# Side-chain changes in a nanobody against a bacterial YhcG N-terminal domain-containing protein

The target is a bacterial YhcG N-terminal domain-containing protein.

Target sequence: MDKRFIDIIQLIKYSRINAIKVVNTELINLYWNIGEHISKKIELAEWGDSVVSELAKYIQQNEPDIKGFSDKNLWRMKQFYEIYKGFPNLSTLLREIG

Starting nanobody (the binder), numbered sequentially along its chain: EVQLVESGGGLVQPGGSLRLSCTASGMSGIILAMGWYRQAPGNQRELAATIIITGAKAYADSVKGRFTISRDKNTVYLQMNSLKPEDTAVYYCHLAVLSDFGILELYWGQGTQVTVSS

Predicted structure:
């Protein structure tokens, strides 16, 4: 590596790595929070099973720039929360992934 | 293309030991968690042990002190000591992945029978 450019190259690498970590952390927290919301609404009988599909359609129709929230993906978020909710402070532990 | 290859189940007497293993392959992205859930006849599937990407571990209260989870790369192990008849269940390997595209993916193994009986 050319010594004249080391500082700039390190800035580029650090910034790219940090951006990826922040995105991954935010996505994991988002999926956890959505999964928790869905799980509790269904558990409390405030939502029927069809409400998850209705939510997916609503997002597609009214927020078309929001991607990744299909019916299938929303159910995976619920499963994710339910599988791992037994961990104390799981969202805190997952932030260290970033 | 994700595959979970499980091994280590079987029949054992009370007080005995078994070691389960599960190797994950074919995923892209970050392994968030690997672990074991179990289901006894007539019961719901429940957590036995899990290890997350940070190395932190969680155990069901019923197995604490007897079971030890560990991970080496893409393989998770469950060392089960001092086995009791109530540990009889199908044990399912579980894998959570955040893909390279930021999509949450969840996988289950086919399960391995553990039977603790005289």
């Amino acid at each position: 590596m050319d010594k004249r450019f080391i500082d700039i190259i390190q800035l580029i690498k650090y910034s790219r790595i940090n951006a990826i970590k922040v995105v991954n952390t935010e996505l994991i927290n988002l999926y956890w929070n959505i999964g928790e919301h869905i799980s509790k609404k269904i558990e409390l009988a405030e939502w029927g099973d069809s409400v998850v599909s209705e939510l997916a359609k609503y997002i597609q129709q009214n927020e078309p720039d929001i991607k990744g929230f299909s019916d299938k993906n929303l159910w995976r978020m619920k499963q994710f929360y339910e599988i791992y909710k037994g961990f104390p402070n799981l969202s805190t532990l997952l932030r260290e992934i970033g | 293309e994700v595959q979970l290859v499980e091994s280590g189940g079987g029949l054992v007497q009370p007080g005995g030991s078994l070691r389960l293993s599960c190797t994950a392959s074919g995923m892209s992205g970050i392994i968030l968690a690997m672990g074991w859930y179990r289901q006894a006849p007539g019961n719901q599937r429940e957590l036995a042990a899990t290890i997350i990407i940070t190395g932190a571990k969680a155990y069901a209260d019923s197995v604490k002190g007897r079971f030890t989870i560990s991970r080496d790369k893409n393989t998770v192990y469950l060392q089960m000591n001092s086995l009791k008849p109530e540990d009889t269940a199908v044990y399912y390997c579980h894998l959570a992945v955040l893909s390279d595209f930021g999509i949450l993916e969840l996988y289950w193994g086919q399960g391995t029978q553990v039977t603790v009986s005289s």

All structures and outcomes here are computed predictions, and none has been measured in the laboratory.

1. In this binder, Ala56Val is predicted to leave binding about the same. Position 56 lies in CDR2, where alanine rests against the target's Leu93. Valine keeps that hydrophobic contact but finds no new partner, so its extra bulk appears to be tolerated without being useful. The starting design remains the baseline.

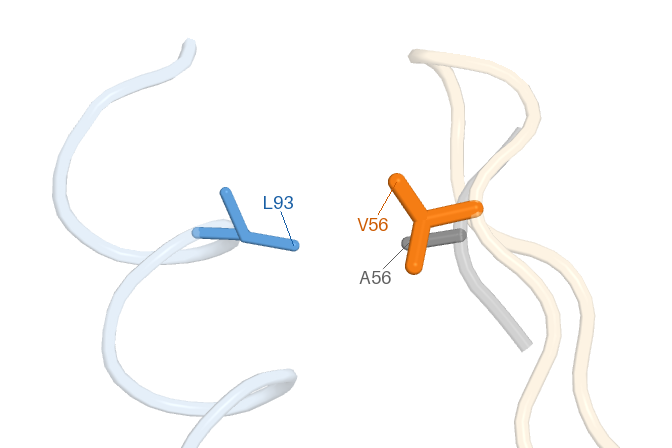
Ala56Val beside the target's Leu93, with the old side chain in gray, the new one in orange and target residues in blue. Dashes in these pictures mark polar contacts in a single prediction; the discussion ignores those that don't recur across predictions.

2. Ile30Gly, within CDR1 of the binder, is predicted to disfavor binding to the target. Ile30 only grazes the target's Asn24, yet with glycine the variant cannot be placed reliably on the target. So light a contact hardly explains the result. One possibility is that the branched side chain helps hold the loop in shape, whereas glycine lets it move. The change is dropped.

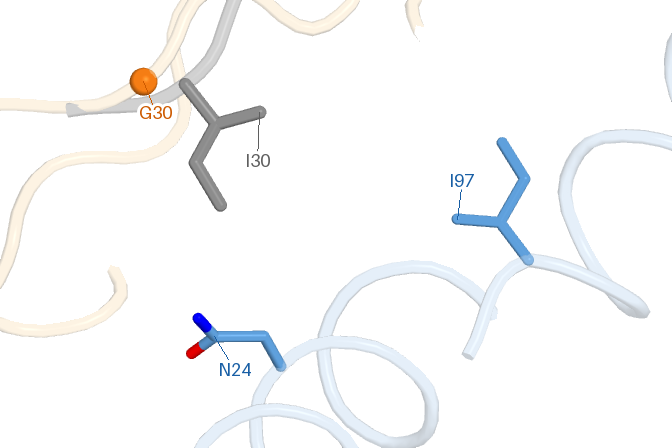
Ile30Gly with the target's Asn24 and Ile97.

3. Ala33Gly/Lys57Thr/Ala96Val renders the binder more potent in the prediction. In CDR3, Ala96 touched the target's Tyr84, and Val96 reaches Phe80 as well. In CDR1, Gly33 eases away from the same tyrosine, while in CDR2, Thr57 brushes the target's Leu90 where lysine had no lasting contact. The binder's Ile52, Ala58 and Leu104 gain the target's Tyr84, Leu90 and Met77, respectively.

There are losses too: the binder's Tyr37 and His94 give up hydrogen bonds to the target's Ile83 backbone and Tyr84, and its Leu106 leaves Phe80. Better hydrophobic packing may outweigh these, although no single change can be credited. All three are carried forward as the new baseline.

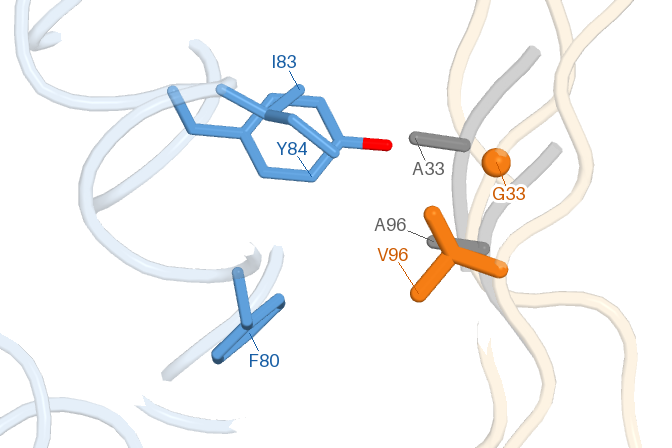
Ala96Val and Ala33Gly with the target's Phe80, Ile83 and Tyr84.

4. Ala56Phe/Thr57Val/Leu106Gln makes predicted binding much weaker. In the baseline, CDR2 residues Ala56 and Thr57 lightly touch the target's Leu90, with Ala56 also near Leu93, and Leu106 in CDR3 lies against the target's Arg76 and Gln79. The variant has no dependable binding geometry, so its contacts cannot be read. A ring at 56 may crowd the interface, or a polar amide at 106 may be a poor substitute for leucine. The baseline stands.

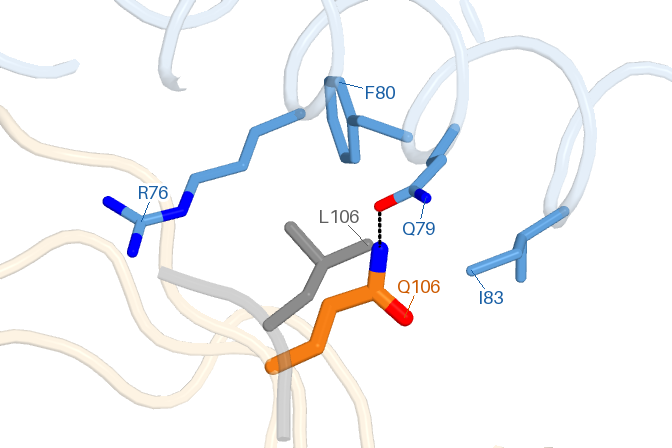
Leu106Gln with the target's Arg76, Gln79, Phe80 and Ile83.

5. In this binder, Leu32Val/Leu98Thr/Leu106Asp is expected to reduce binding sharply. Leu32 in CDR1 and Leu98 in CDR3 both cover the target's Ile28, Leu98 also meets Asn24, and Leu106 sits against the target's Arg76 and Gln79. No trustworthy complex emerges for the variant. Each replacement is shorter or more polar, which plausibly strips too much hydrophobic surface, even though aspartate could in principle pair with arginine. None is kept.

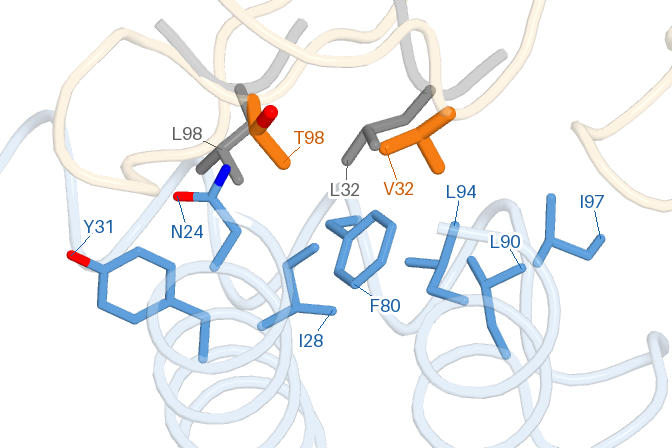
Leu32Val and Leu98Thr with target residues including Asn24, Ile28, Tyr31 and Phe80.

6. Ala58Gly, within the binder's CDR2, is predicted to favor binding to the target. Alanine presses against the target's Phe87 and Leu90, whereas glycine only skims them. Reduced contact does not itself explain an improvement. Removing the methyl group may relieve crowding or let the backbone settle more comfortably. Gly58 joins the baseline.

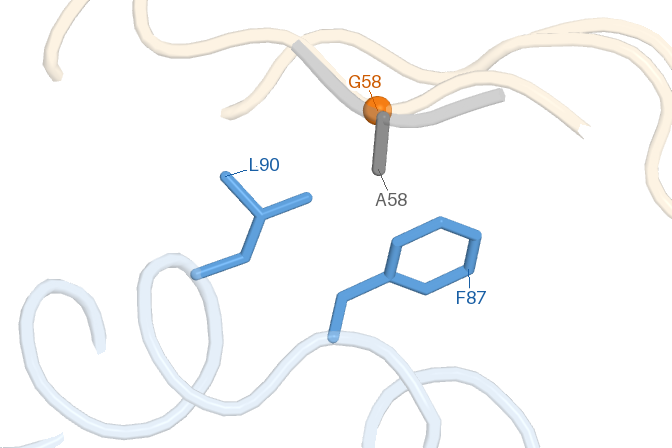
Ala58Gly with the target's Phe87 and Leu90.

7. Gly33Ile/Thr57Ala renders the modelled binder far less potent. The binder's Gly33 sits just within reach of the target's Tyr84, and its Thr57 lightly touches the target's Asn89 and Leu90. The variant's position on the target is too uncertain to interpret. Isoleucine may not fit the space beside the tyrosine ring, but the loss of threonine could also contribute. Both changes are discarded.

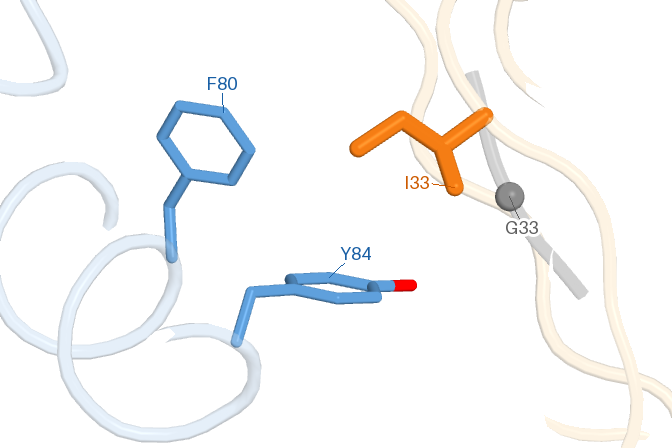
Gly33Ile with the target's Phe80 and Tyr84.

8. Tyr59Val/Val96Tyr/Glu105Tyr makes computed binding much weaker. The binder's Tyr96 keeps valine's contacts with the target's Phe80 and Tyr84, adds Ile83 and forms a hydrogen bond to the Phe80 backbone. In CDR3, Tyr105 leans on the target's Arg76, which glutamate only grazed, and position 59 in CDR2 stays in light contact with the target's Phe87.

The binder's Tyr37 gains the target's Ile83, but its His94 loses that residue and its Leu104 loses Met77. These contacts do not account for so large a drop, though the new rings may displace their neighbors. The baseline is unchanged.

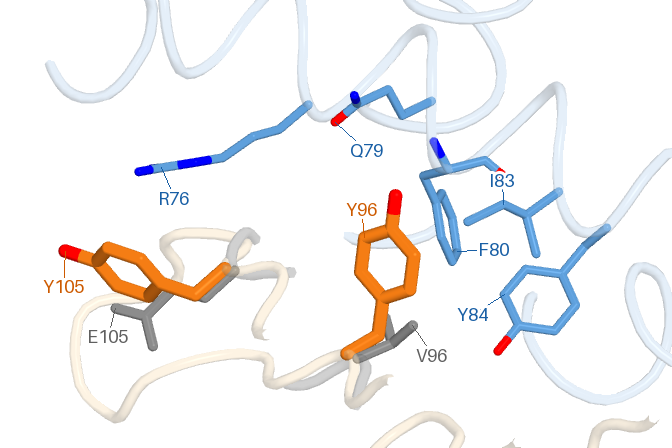
Val96Tyr and Glu105Tyr with the target's Arg76, Gln79, Phe80, Ile83 and Tyr84.

9. In this binder, Gly58Glu/Leu104Pro/Glu105Tyr is predicted to reduce binding greatly. Leu104 in CDR3 spans the target's Tyr31, Met77 and Phe80, while proline retains only Phe80 and restricts the backbone. Glu58 puts a charge against the target's nonpolar Phe87. Tyr105 both stacks against and hydrogen-bonds to the target's Arg76, and the binder's Ile103 gains Tyr31 and Asn73. These gains apparently fail to compensate, particularly as the binder's Leu32, Ile52 and His94 lose the target's Ile28, Leu94 and Ile83, respectively. The variant is set aside.

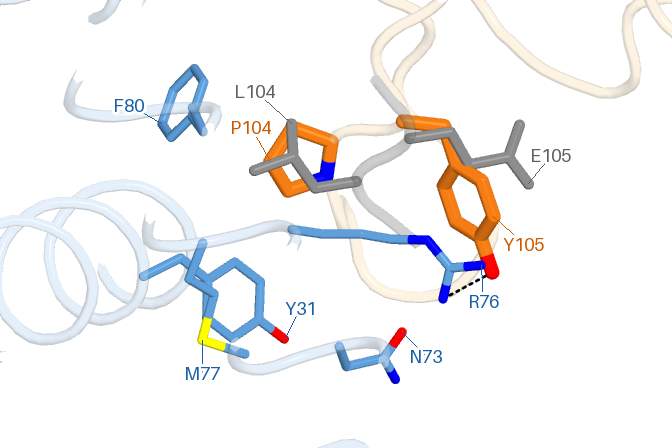
Leu104Pro and Glu105Tyr with the target's Tyr31, Asn73, Arg76, Met77 and Phe80.

10. Gly58Leu/Leu104Ile/Leu106Asn, within the binding loops, is expected to disfavor binding to the target. The binder's Ile104 keeps the target's Tyr31 and Phe80, trades Met77 for Ile28 and makes a backbone hydrogen bond to Tyr31. Asn106 adds a hydrogen bond to the target's Gln79, which leucine already touched. Leu58 meets the target's Gly86 and Phe87, while the binder's Ile52 shifts from Leu90 and Leu94 to Phe87, and its framework Leu47 loses Phe87. The new hydrogen bonds may not repay this rearranged packing. The baseline is retained.

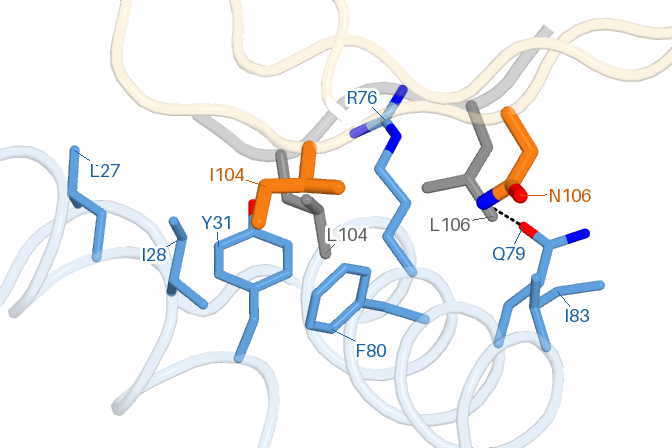
Leu104Ile and Leu106Asn with target residues including Ile28, Tyr31, Gln79 and Phe80.

11. Ile103Asp renders the binder neither clearly more nor less potent in the prediction. This CDR3 isoleucine has only glancing contacts with the target's Tyr31, Gly68, Asn73 and Arg76. Aspartate stays loosely near Tyr31 and Asn73, without pairing with the arginine, and the binder's His94 loses the target's Ile83. Tolerance of a charge suggests that position 103 is largely exposed to solvent. The baseline keeps isoleucine.

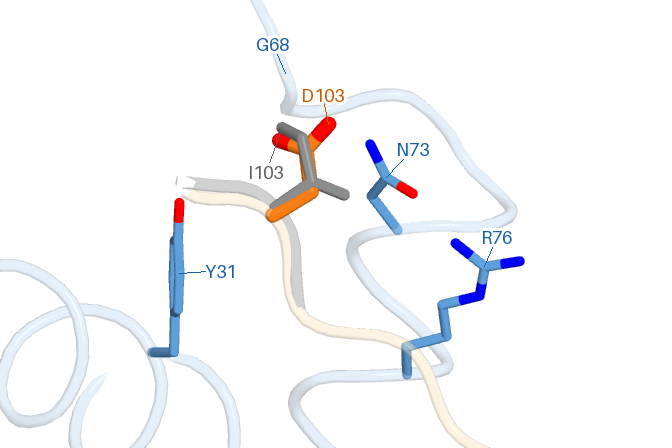
Ile103Asp with the target's Tyr31, Gly68, Asn73 and Arg76.

12. Thr57Ala/Leu98Val makes modelled binding far weaker. The binder's Leu98 reaches the target's Asn24 and Ile28, but the shorter valine holds no stable contact. Ala57 still brushes the target's Leu90 and no longer reaches Asn89, while the binder's Ile30 picks up the target's Val23. Lost reach at 98 is a plausible cause, although Thr57Ala also appears in variant 7 and may share the blame. Neither change is adopted.

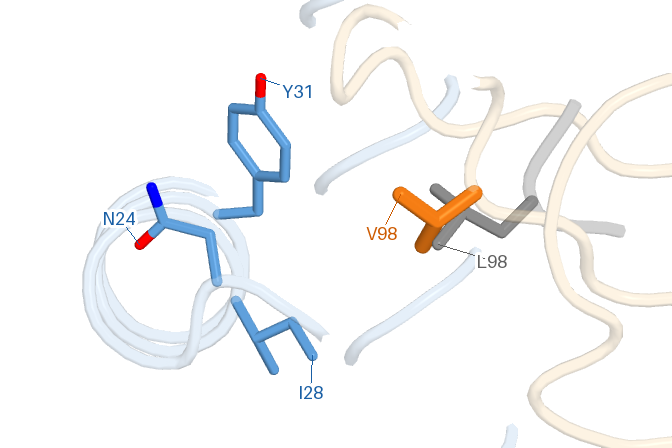
Leu98Val with the target's Asn24, Ile28 and Tyr31.

13. In this binder, Gly33Phe/Ile52Leu/Tyr59Asn is predicted to reduce binding severely. Ile52 in CDR2 nestles among the target's Tyr84, Leu90, Leu93 and Leu94, while the binder's Gly33 and Tyr59 lightly touch the target's Tyr84 and Phe87, respectively. The variant yields no reliable arrangement. As in variant 7, a large residue at 33 may collide with the target, though altered branching at 52 or the lost ring at 59 could matter too. The baseline stays.

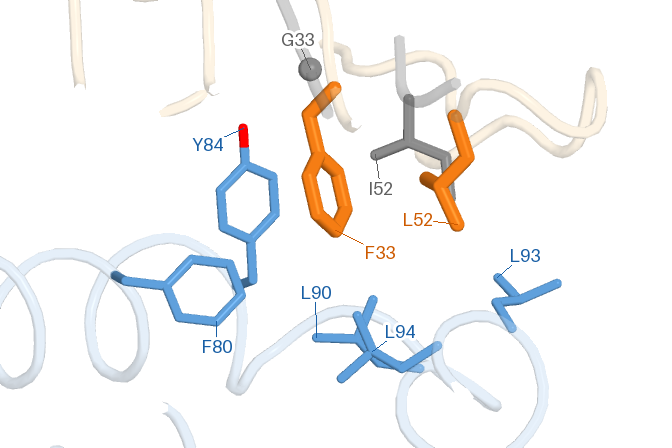
Ile52Leu and Gly33Phe with the target's Phe80, Tyr84, Leu90, Leu93 and Leu94.

14. Leu32Val, within CDR1 of the binder, is computed to disfavor binding to the target. Valine gives up the target's Ile28 and touches Leu94 instead. The binder's Ile30 and Leu98 gain the target's Asn24 and Tyr31, respectively, without making up the difference. This variant isolates one change from variant 5 and suggests that leucine's length and shape suit the site better. Leu32 is retained.

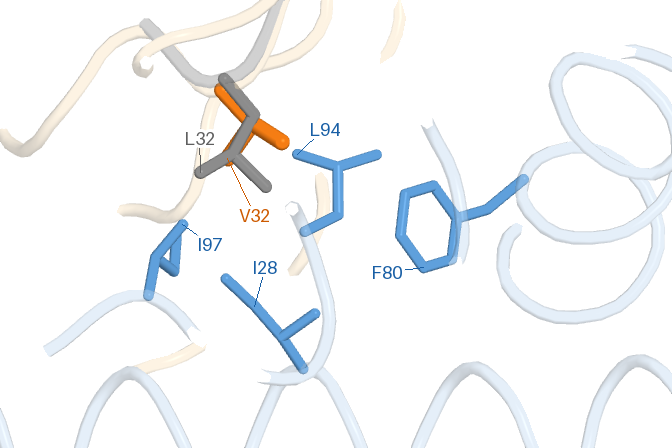
Leu32Val with the target's Ile28, Phe80, Leu94 and Ile97.

15. Leu32Phe/Gly33Ala is expected to render the binder much less potent. The binder's Phe32 keeps the target's Ile28 and adds Phe80 and Leu94, and Ala33 presses on Tyr84. The binder's Thr50 also gains contact and a hydrogen bond with Tyr84, and its Tyr37 gains Ile83. However, the binder's Ile52, Ile53 and His94 lose the target's Tyr84, Ile97 and Ile83, respectively. Extra bulk in CDR1 may prop the surfaces apart at the expense of CDR2. Both changes are dropped.

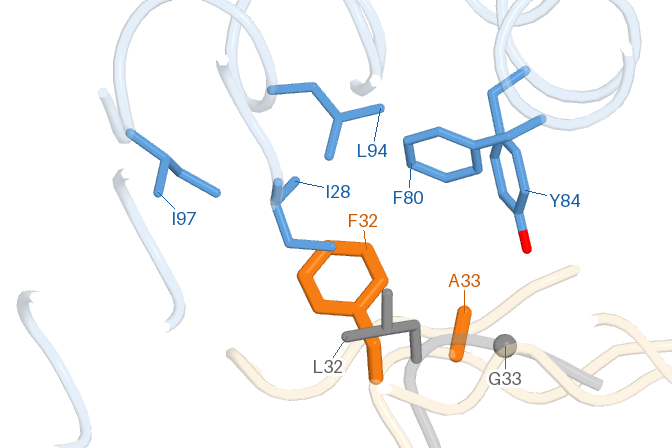
Leu32Phe and Gly33Ala with the target's Ile28, Phe80, Tyr84, Leu94 and Ile97.

16. Thr54Leu/Leu106Phe makes predicted binding much stronger. In CDR2, Thr54 only skimmed the target's Leu93, whereas leucine sits firmly against it. In CDR3, Leu106 had substantial contact only with the target's Gln79, and phenylalanine spreads over Arg76, Gln79, Phe80 and Ile83. A broad ring plausibly suits this helical surface of nonpolar groups and long side-chain stems.

The binder's Ile30, Leu32 and Thr50 gain the target's Asn24, Phe80 and Tyr84, while its Ile52, Val96 and Leu98 lose Leu93, Phe80 and Asn24, respectively. The two changes cannot be credited separately, and both enter the baseline.

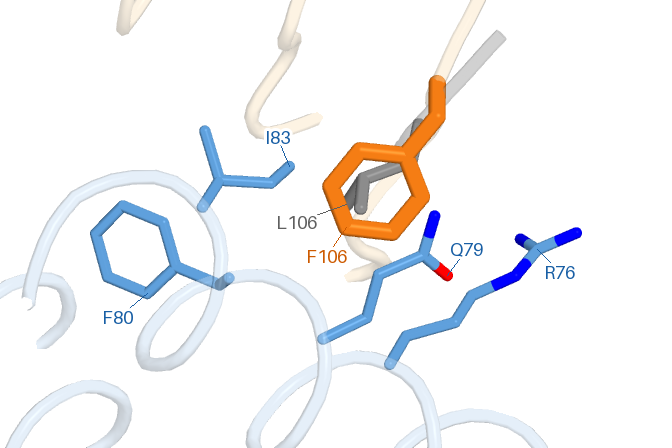
Leu106Phe with the target's Arg76, Gln79, Phe80 and Ile83.

Variant 16 is the best design overall, carrying Ala33Gly/Thr54Leu/Lys57Thr/Ala58Gly/Ala96Val/Leu106Phe. It is predicted to bind far better than the starting design, and its interface is modelled with confidence.

Final sequence: EVQLVESGGGLVQPGGSLRLSCTASGMSGIILGMGWYRQAPGNQRELAATIIILGATGYADSVKGRFTISRDKNTVYLQMNSLKPEDTAVYYCHLVVLSDFGILEFYWGQGTQVTVSS

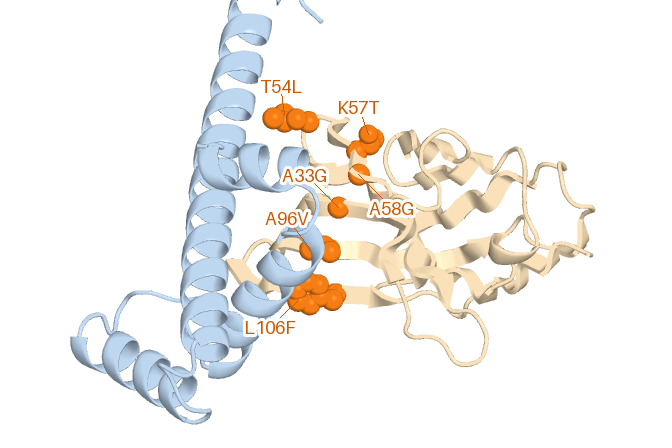
The whole final complex, with the target in pale blue, the binder in pale orange and side chains that differ from the start as orange spheres.

For this target, the predictions favor well-fitted hydrophobic side chains over a mostly helical surface. In CDR3, they favor an aromatic Phe106 across the target's Arg76, Gln79, Phe80 and Ile83, Leu104 among Tyr31, Arg76, Met77 and Phe80, and a full-length Leu98 beside Tyr31. In CDR2, the aliphatic Ile52, Ile53 and Leu54 together cover the target's Ile28, Tyr84, Leu90, Leu93, Leu94 and Ile97, with the binder's Thr50 and framework Leu47 against Tyr84 and Phe87. In CDR1, Ile30 meets the target's Asn24, and Leu32 bridges Ile28 and Phe80. The hydrogen bonds come from the binder's backbone: Thr57 to the target's Asn89, Gly102 to Tyr31 and Asn73, and Leu104 to Asn73 and Arg76.

The predictions also favor keeping binder positions 33 and 58 as small as glycine and position 96 modest in size, while 56 tolerates valine and 103 tolerates aspartate. The clearest changes to avoid are glycine at 30 and valine at 32, each predicted to weaken binding alone. Bulk at 32, 33 or 96, shorter residues at 98, proline at 104 and polar residues at 106 also look unfavorable, though that evidence comes only from combined changes. Added contacts or hydrogen bonds appear to be of little help when they disturb the surrounding packing.